Scientist: The target is a DUF1844 domain-containing protein from a Candidatus Bathyarchaeota archaeon: MSDPSGQPVELLQLDIEEILQFFISVTSTKSVLYLGANLTADQEPNKDLEKARISIDTTRMLVETLKPLISKEEAKQLNEVVSNLQLAYVKEAD

The starting nanobody, numbered sequentially like the target, is: EVQLVESGGGLVQAGGSLRLSCAASGFFATVNDNYWYRQAPGKEREWVAAIYMFGRTDYADSVKGRFTISRDNSKNTVYLQMNSLKPEDTAVYYCNVGPGPRVSLGFDYWGQGTQVTVSS

In silico complex, binder last:
Amino acid sequence: MSDPSGQPVELLQLDIEEILQFFISVTSTKSVLYLGANLTADQEPNKDLEKARISIDTTRMLVETLKPLISKEEAKQLNEVVSNLQLAYVKEAD
Amino acid sequence: EVQLVESGGGLVQAGGSLRLSCAASGFFATVNDNYWYRQAPGKEREWVAAIYMFGRTDYADSVKGRFTISRDNSKNTVYLQMNSLKPEDTAVYYCNVGPGPRVSLGFDYWGQGTQVTVSS
Repeated sequence: MSDPSGQPVELLQLDIEEILQFFISVTSTKSVLYLGANLTADQEPNKDLEKARISIDTTRMLVETLKPLISKEEAKQLNEVVSNLQLAYVKEAD
Repeated sequence: EVQLVESGGGLVQAGGSLRLSCAASGFFATVNDNYWYRQAPGKEREWVAAIYMFGRTDYADSVKGRFTISRDNSKNTVYLQMNSLKPEDTAVYYCNVGPGPRVSLGFDYWGQGTQVTVSS
């Protein structure tokens, strides 16, 4: 029976590469939410450009840390994600 | 501003097949892990399948060998091919995006989903 909030135990069982991928997923998702997106119509928007910048910068640094451990094609995919987040930030900061 | 829209459900006889679609408007199907969950009447929602950031897949034991999750990046769409369906597969099926089945509790939205009904 898994604990819905058992994240710390599950994370410690992962290798560092998977932990980095997990954090990239989390921070990139937070970036989109801080840019004002909703995952559902019922969610309250949480637009916050200061936190968006922090989460986007964090995502970029995590990707840079992961790059030596993944293929060139996988790195290209993640660079595109970071670039798209940065572009979205500029558009929202106008 | 809908991010995830499930479709493809229906009524099928046991042994049949269905393919579910999850259109992810937004760009993020390739940056996050993608999941299928299901919820049968009177039961808790359970994880069914995952496709991870770089294409690796995982399945719940109850569907392994029968279900296949896949992703079409050009359409930003995730699929669940369901073969050899059983009455026990009857449920509303939901797609989701997030960091993993054991830590995906950061996404509270479960839209309408798509109903799958398998008759015996």

Colleague: All the structures and outcomes here are model predictions, untested by experiment.

Scientist: Which way do N32→T and M53→Y together shift affinity?

Colleague: Downward, by prediction. In the starting design, our reference, CDR1's N32 hydrogen-bonds to target S25 and T29. CDR2's M53 lies against target Q21, and its backbone bonds to target Q77. The mutant has no reliable pose. Threonine may be too short or tyrosine too bulky, but the effects can't be separated.

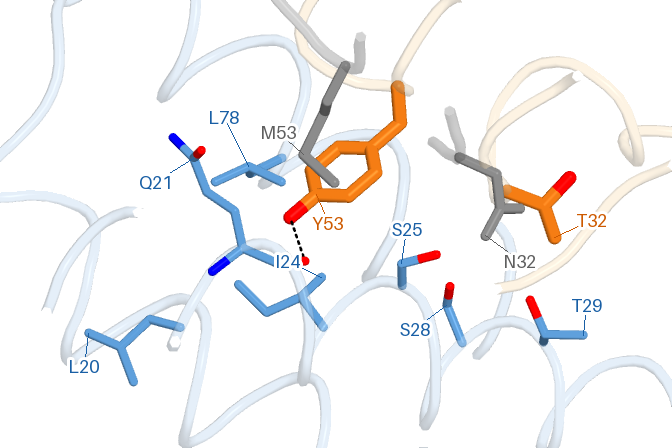
N32→T and M53→Y near target Q21, S25 and T29, with old side chains gray, new ones orange and target residues blue. The close-ups each come from a single predicted structure, whose polar contacts are dashed; only those that persist from model to model count as bonds in the text.

Scientist: Do F28→W and R102→K make it a weaker binder?

Colleague: No, predicted binding is unchanged. In CDR1, tryptophan keeps phenylalanine's contact with target V32 and trades L85 for L33 and L39, all hydrophobic partners. In CDR3, arginine only grazed target P4 and E10, whereas lysine bonds to the backbone of target Q7 and touches V9. The new contacts bring no net gain.

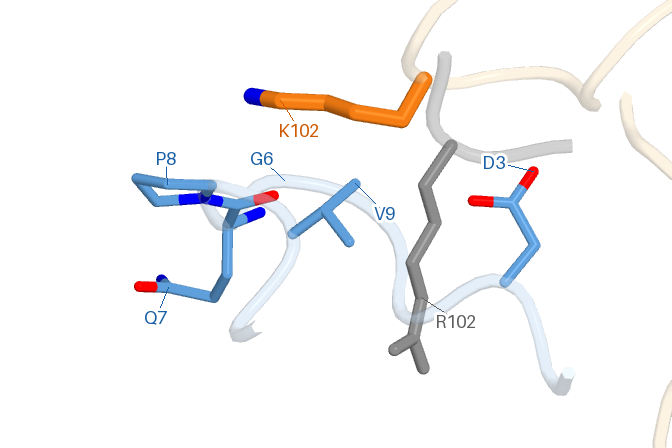
R102→K beside target Q7 and V9, with the old binder overlaid on the new pose.

Scientist: Can I order F54→V without worrying about losing binding?

Colleague: Yes, predicted binding holds steady. CDR2's F54 nestles among target Q21, I70, E74, Q77 and L78. The smaller valine loses I70 and Q77, and the pose shifts. It still reaches target L78, so a modest hydrophobic group may suffice.

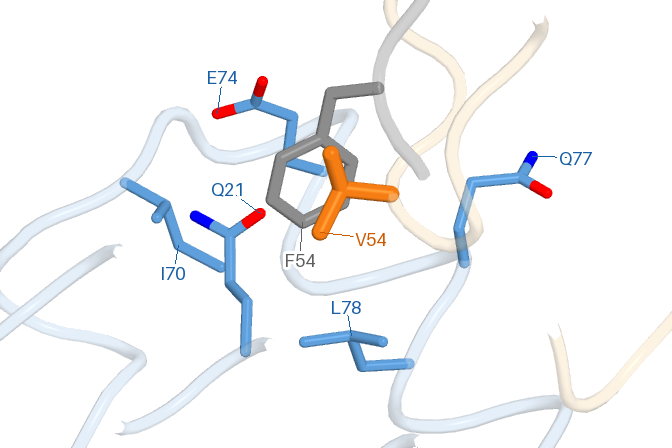
F54→V among target Q21, I70, E74, Q77 and L78.

Scientist: Is F28→D better or worse than the reference?

Colleague: Neither; the predictions are about equal. The ring's contacts with target V32 and L85 disappear, and aspartate just brushes target V81. Since even a charge is tolerated, that ring seems to contribute little in this design.

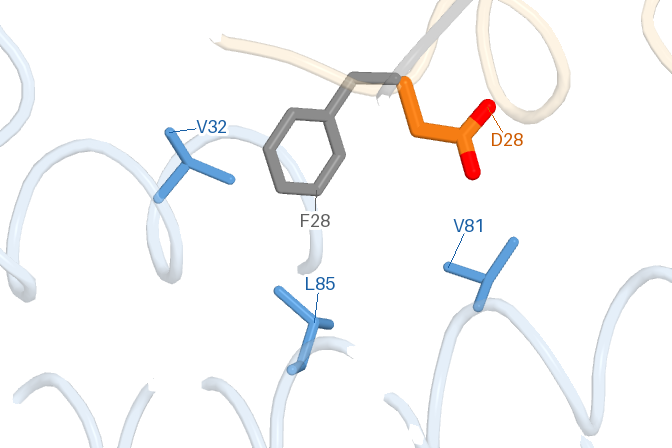
F28→D near target V32, V81 and L85.

Scientist: If we introduce F54→W and R56→K, should we expect improvement?

Colleague: No, expect no meaningful change. Tryptophan keeps target Q21, E74 and L78 in a shifted pose. CDR2 loses R56's salt bridge to target E18, with lysine only skimming target E74. That bridge looks dispensable, though new CDR1 contacts may compensate.

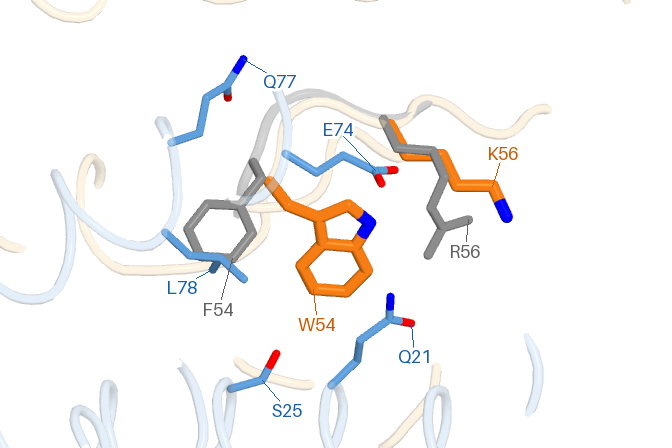
F54→W and R56→K near target Q21, E74 and L78, with the old binder overlaid.

Scientist: In which direction does F107→I move affinity?

Colleague: Neither; predicted affinity stays level. This CDR3 residue moves from target L39 to T29 as the pose shifts, and binder F28 picks up L39. A branched hydrophobic side chain apparently serves as well as the ring.

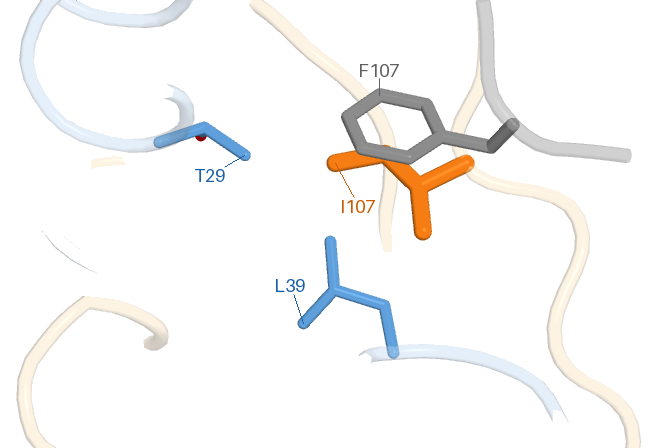
F107→I with target T29 and L39.

Scientist: Do F54→M and Y109→F weaken binding?

Colleague: No, modelled binding stays the same. Flexible, nonpolar methionine keeps the old ring's partners except target Q77. At the end of CDR3, residue 109 loses its hydroxyl and moves from target T40 to L39. Both replacements are conservative, which may explain the tolerance.

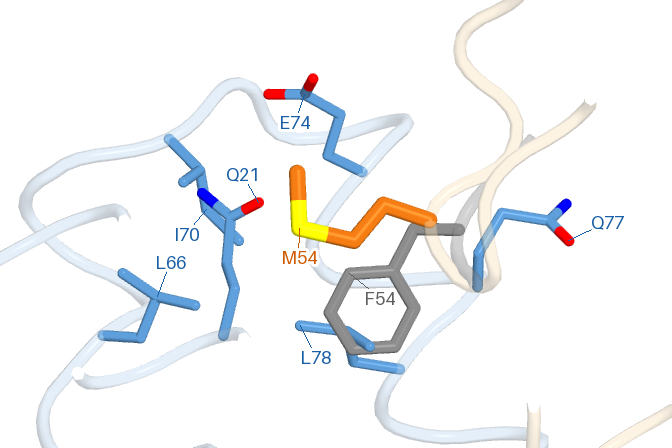
F54→M among target Q21, I70, E74 and L78, with the old binder overlaid.

Scientist: Can I order F28→S with Y109→L without losing binding?

Colleague: Yes, binding is expected to hold. Serine exchanges target V32 and L85 for V81, while leucine gives up target T40 and only grazes L39. Neither aromatic ring appears essential here.

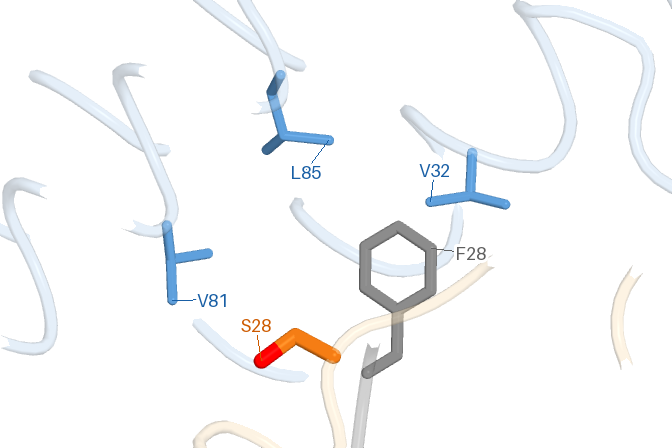
F28→S near target V32, V81 and L85.

Scientist: Do P99→S and V103→F leave us better or worse off?

Colleague: Neither, according to the prediction. In CDR3, proline rests against target F22 and V26, while serine finds no lasting partner. Phenylalanine keeps valine's contact with target F22 and adds L11 and L14. The pose shifts, and a hydrophobic gain may be offsetting a loss.

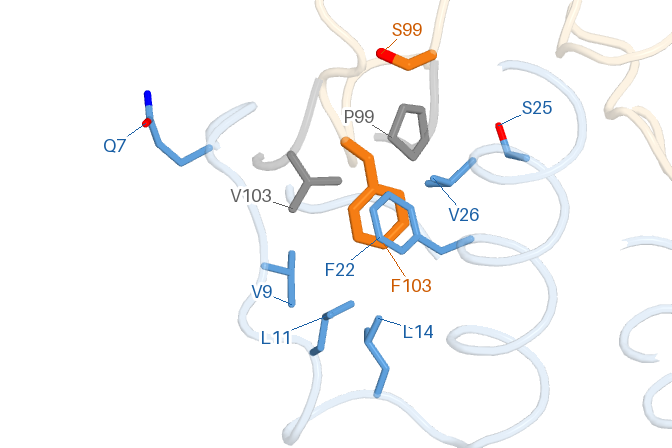
P99→S and V103→F near target L11, L14, F22 and V26.

Scientist: Should we expect L105→A to improve the binder?

Colleague: Yes, improvement is expected, and this mutant becomes the reference. Neither side chain at this CDR3 position steadily touches the target, so local contacts don't explain it. The effect may be indirect: binder F27 takes over target L85 from F28, and binder T30 and V31 settle against target Q77 and S28, respectively.

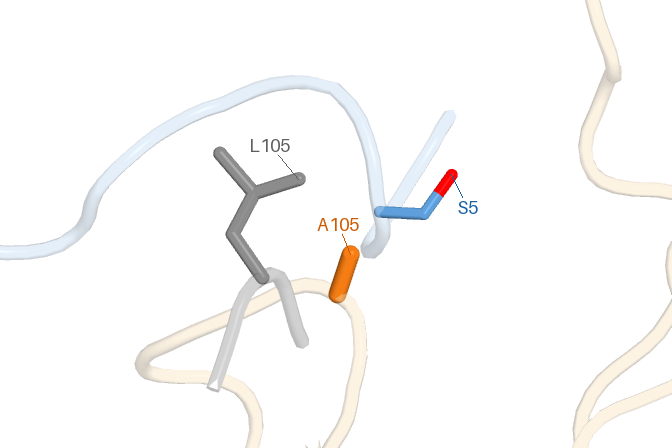
L105→A with target S5, the old binder overlaid on the new pose.

Scientist: Which way do G26→W and R102→P shift affinity?

Colleague: Upward, by prediction, so both carry forward. CDR1's glycine had no steady contact, whereas tryptophan reaches target V32, L35 and A88, a nonpolar helical surface suited to a large ring. In this reference R102 touches target M1 and forms a salt bridge with E18; proline loses both and just brushes target V9. The added burial is a plausible cause, but proline could also help by stiffening CDR3.

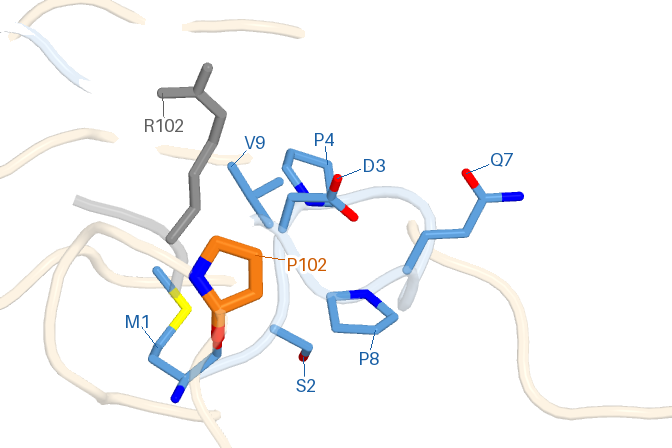
R102→P near target M1, P4 and V9.

Scientist: Does V31→P make it a weaker binder?

Colleague: Yes, it's predicted to be weaker. CDR1's valine touches target V81, and its backbone hydrogen-bonds to target S25. Proline keeps V81 and adds target L78, but loses the bond. The pose shifts, and binder F27 leaves target S28 and V32. Proline has no backbone NH and restricts the chain, so it may distort this loop.

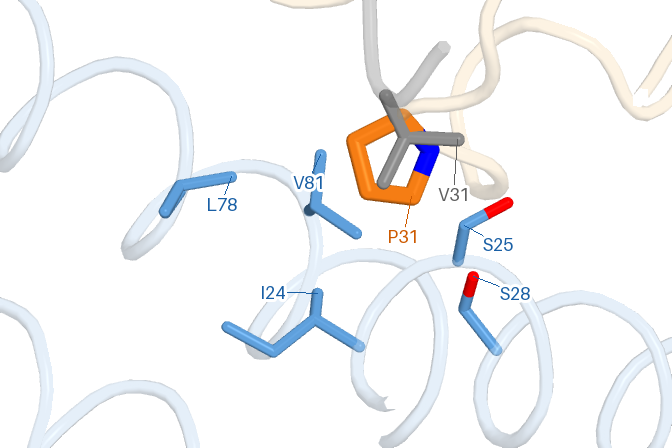
V31→P near target S25, L78 and V81.

Scientist: Can I order Y35→W and Y109→V without risking binding?

Colleague: Yes, binding is predicted to stay about level. Either ring at 35 lies against target P4. Valine keeps target L39 but loses tyrosine's bond to that residue's backbone and its contact with target T40. Those extras seem to matter little. The reference stays.

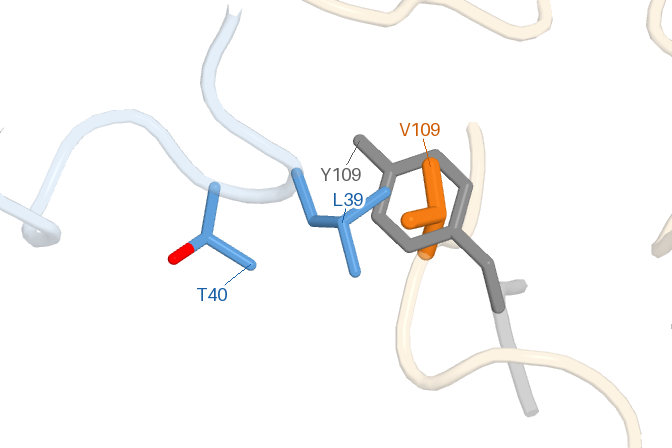
Y109→V beside target L39 and T40.

Scientist: Is A50→G with P99→Q better or worse than the reference?

Colleague: Worse, in the prediction. CDR2's alanine only skimmed target P4, and glycine loses that touch. Glutamine hydrogen-bonds to target S25 and keeps V26 but leaves F22. Meanwhile, binder T30 and M53 lose their backbone bonds to target Q77. The new polar contacts may not repay those losses, though either replacement could be responsible.

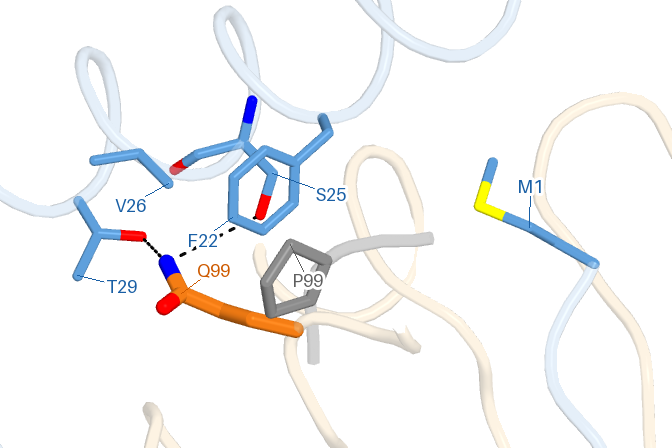
P99→Q near target F22, S25 and V26.

Scientist: If we introduce A105→F and Y109→F, should the binder improve?

Colleague: Yes, improvement is expected, making this the reference. The contacts don't explain why. Residue 105 has no steady partner before or after, and F109 keeps target L39 while losing the backbone bond and T40. Since both alanine and phenylalanine at 105 appear in improved mutants, smaller isn't simply better there.

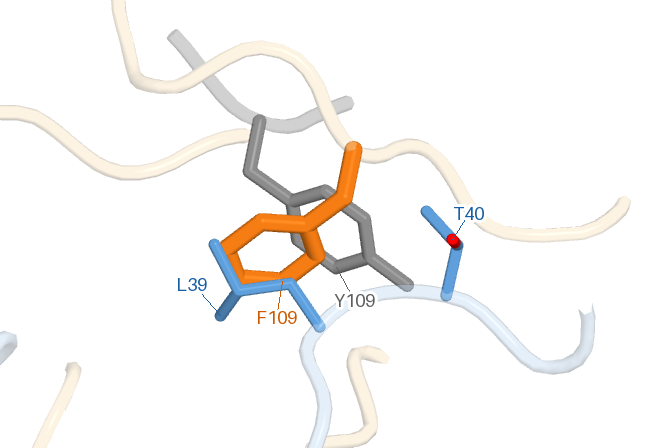
Y109→F beside target L39 and T40.

Scientist: What direction does P99→L take affinity?

Colleague: Downward; predicted affinity drops. Leucine lies against target S25 and V26 instead of F22, and binder N32 loses its hydrogen bond to S25. Leucine and glutamine both appear in poorer mutants, while serine was tolerated alongside V103→F, so this spot may need a compact residue.

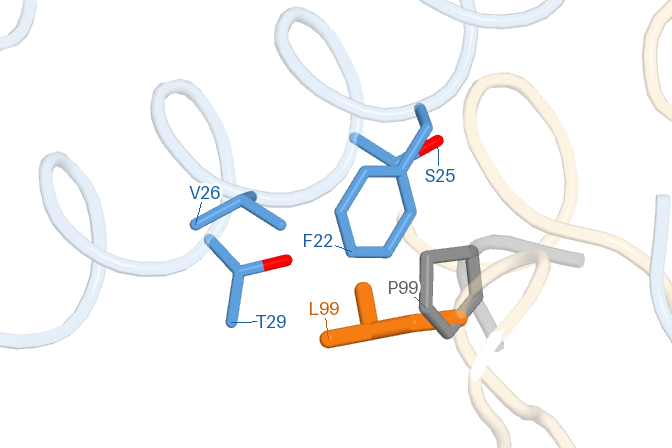
P99→L near target F22, S25 and V26.

Scientist: Do V103→T and F109→L weaken binding?

Colleague: No, they're predicted to strengthen it, and both join the reference. Valine had no steady contact here, threonine just brushes target G6, and leucine loosens the contact with target L39. The benefit may come from CDR3 rearranging: binder F105 now meets target V9 and F22, and binder P101 moves from target L14 to P4. Neither replacement can take sole credit.

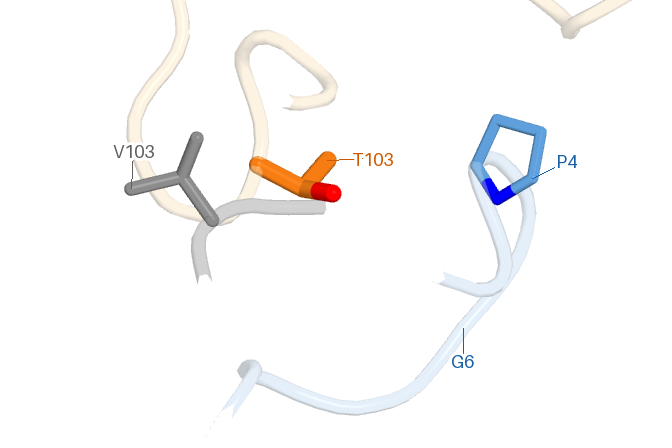
V103→T near target P4 and G6, with the old binder overlaid.

Scientist: Can I order F28→Y and F107→P without worrying about binding?

Colleague: No, predicted binding falls sharply. Tyrosine keeps target T29 and V32 and adds a hydrogen bond to T29, while residue 107 moves from target T29 to L39. Binder V2 loses its backbone pairing with target N38 and its contact with L39. Position 28 was tolerant earlier, so I suspect proline distorts CDR3, but that isn't isolated.

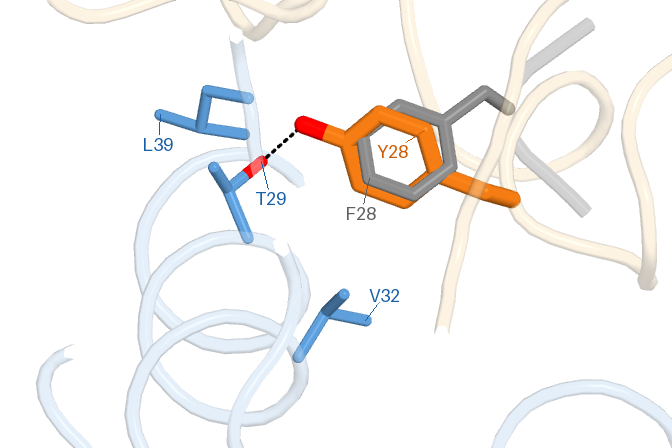
F28→Y near target T29, V32 and L39.

Scientist: Are P101→F and F107→D better or worse than the reference?

Colleague: Far worse, by prediction. Residue 101 leaves target P4 for V9, L11 and F22, and binder F105 loses V9, suggesting the rings compete for one patch. Aspartate at 107 loses target T29 and finds no stable partner. Either that crowding or the loss of a hydrophobic residue could be to blame.

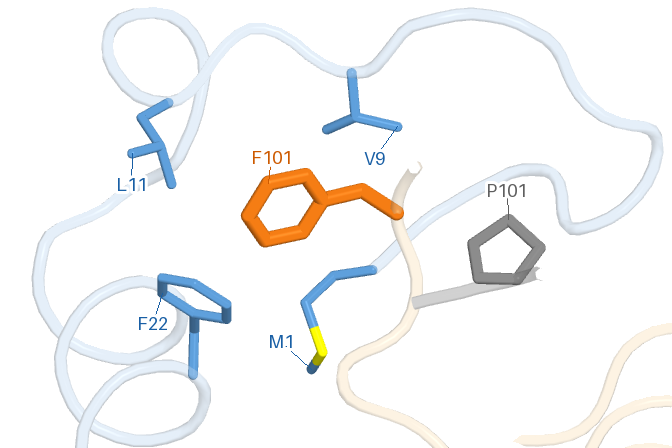
P101→F near target V9, L11 and F22, with the old binder overlaid.

Scientist: Which design is best overall?

Colleague: The one carrying G26→W, R102→P, V103→T, L105→F and Y109→L. It is predicted to bind far better than the start, with a confidently modelled interface: EVQLVESGGGLVQAGGSLRLSCAASWFFATVNDNYWYRQAPGKEREWVAAIYMFGRTDYADSVKGRFTISRDNSKNTVYLQMNSLKPEDTAVYYCNVGPGPPTSFGFDLWGQGTQVTVSS

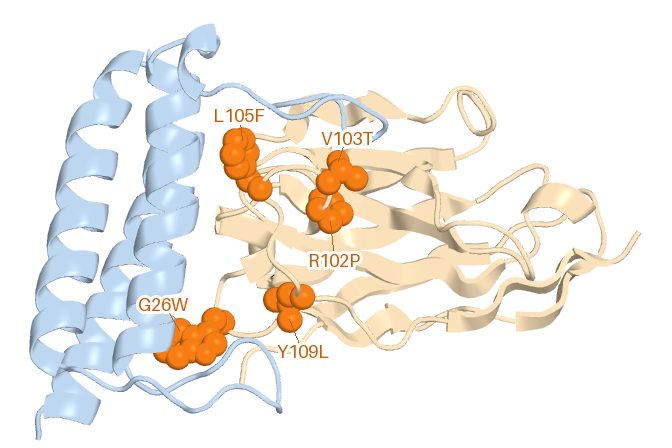
The final complex, with the target pale blue, the binder pale orange and side chains that differ from the start as orange spheres.

Scientist: So what does this target want from a binder?

Colleague: The predictions favor hydrophobic cover for its helices. Large rings at binder 26 and 27 span target V32, L35, V81, L85 and A88. Binder 54 sits by target I70 and L78 and accepts nonpolar side chains of various sizes. In CDR3, compact P99 and aromatic F105 share target F22, with F105 also covering target V9 and L11, while binder F107 rests against target T29.

Hydrogen bonds appear to position these groups: binder N32 to target S25, the backbones of binder T30 and M53 to target Q77, and binder V2's backbone to target N38. The salt bridges to target E18 look dispensable, and binder 28 and 109 tolerate variety, at least in the backgrounds tried.

The predictions argue against proline at binder 31 and longer side chains at 99. With less certainty, because the replacements came in pairs, they also disfavor changing N32 and M53 together, adding a competing ring at 101, and putting proline or aspartate at 107.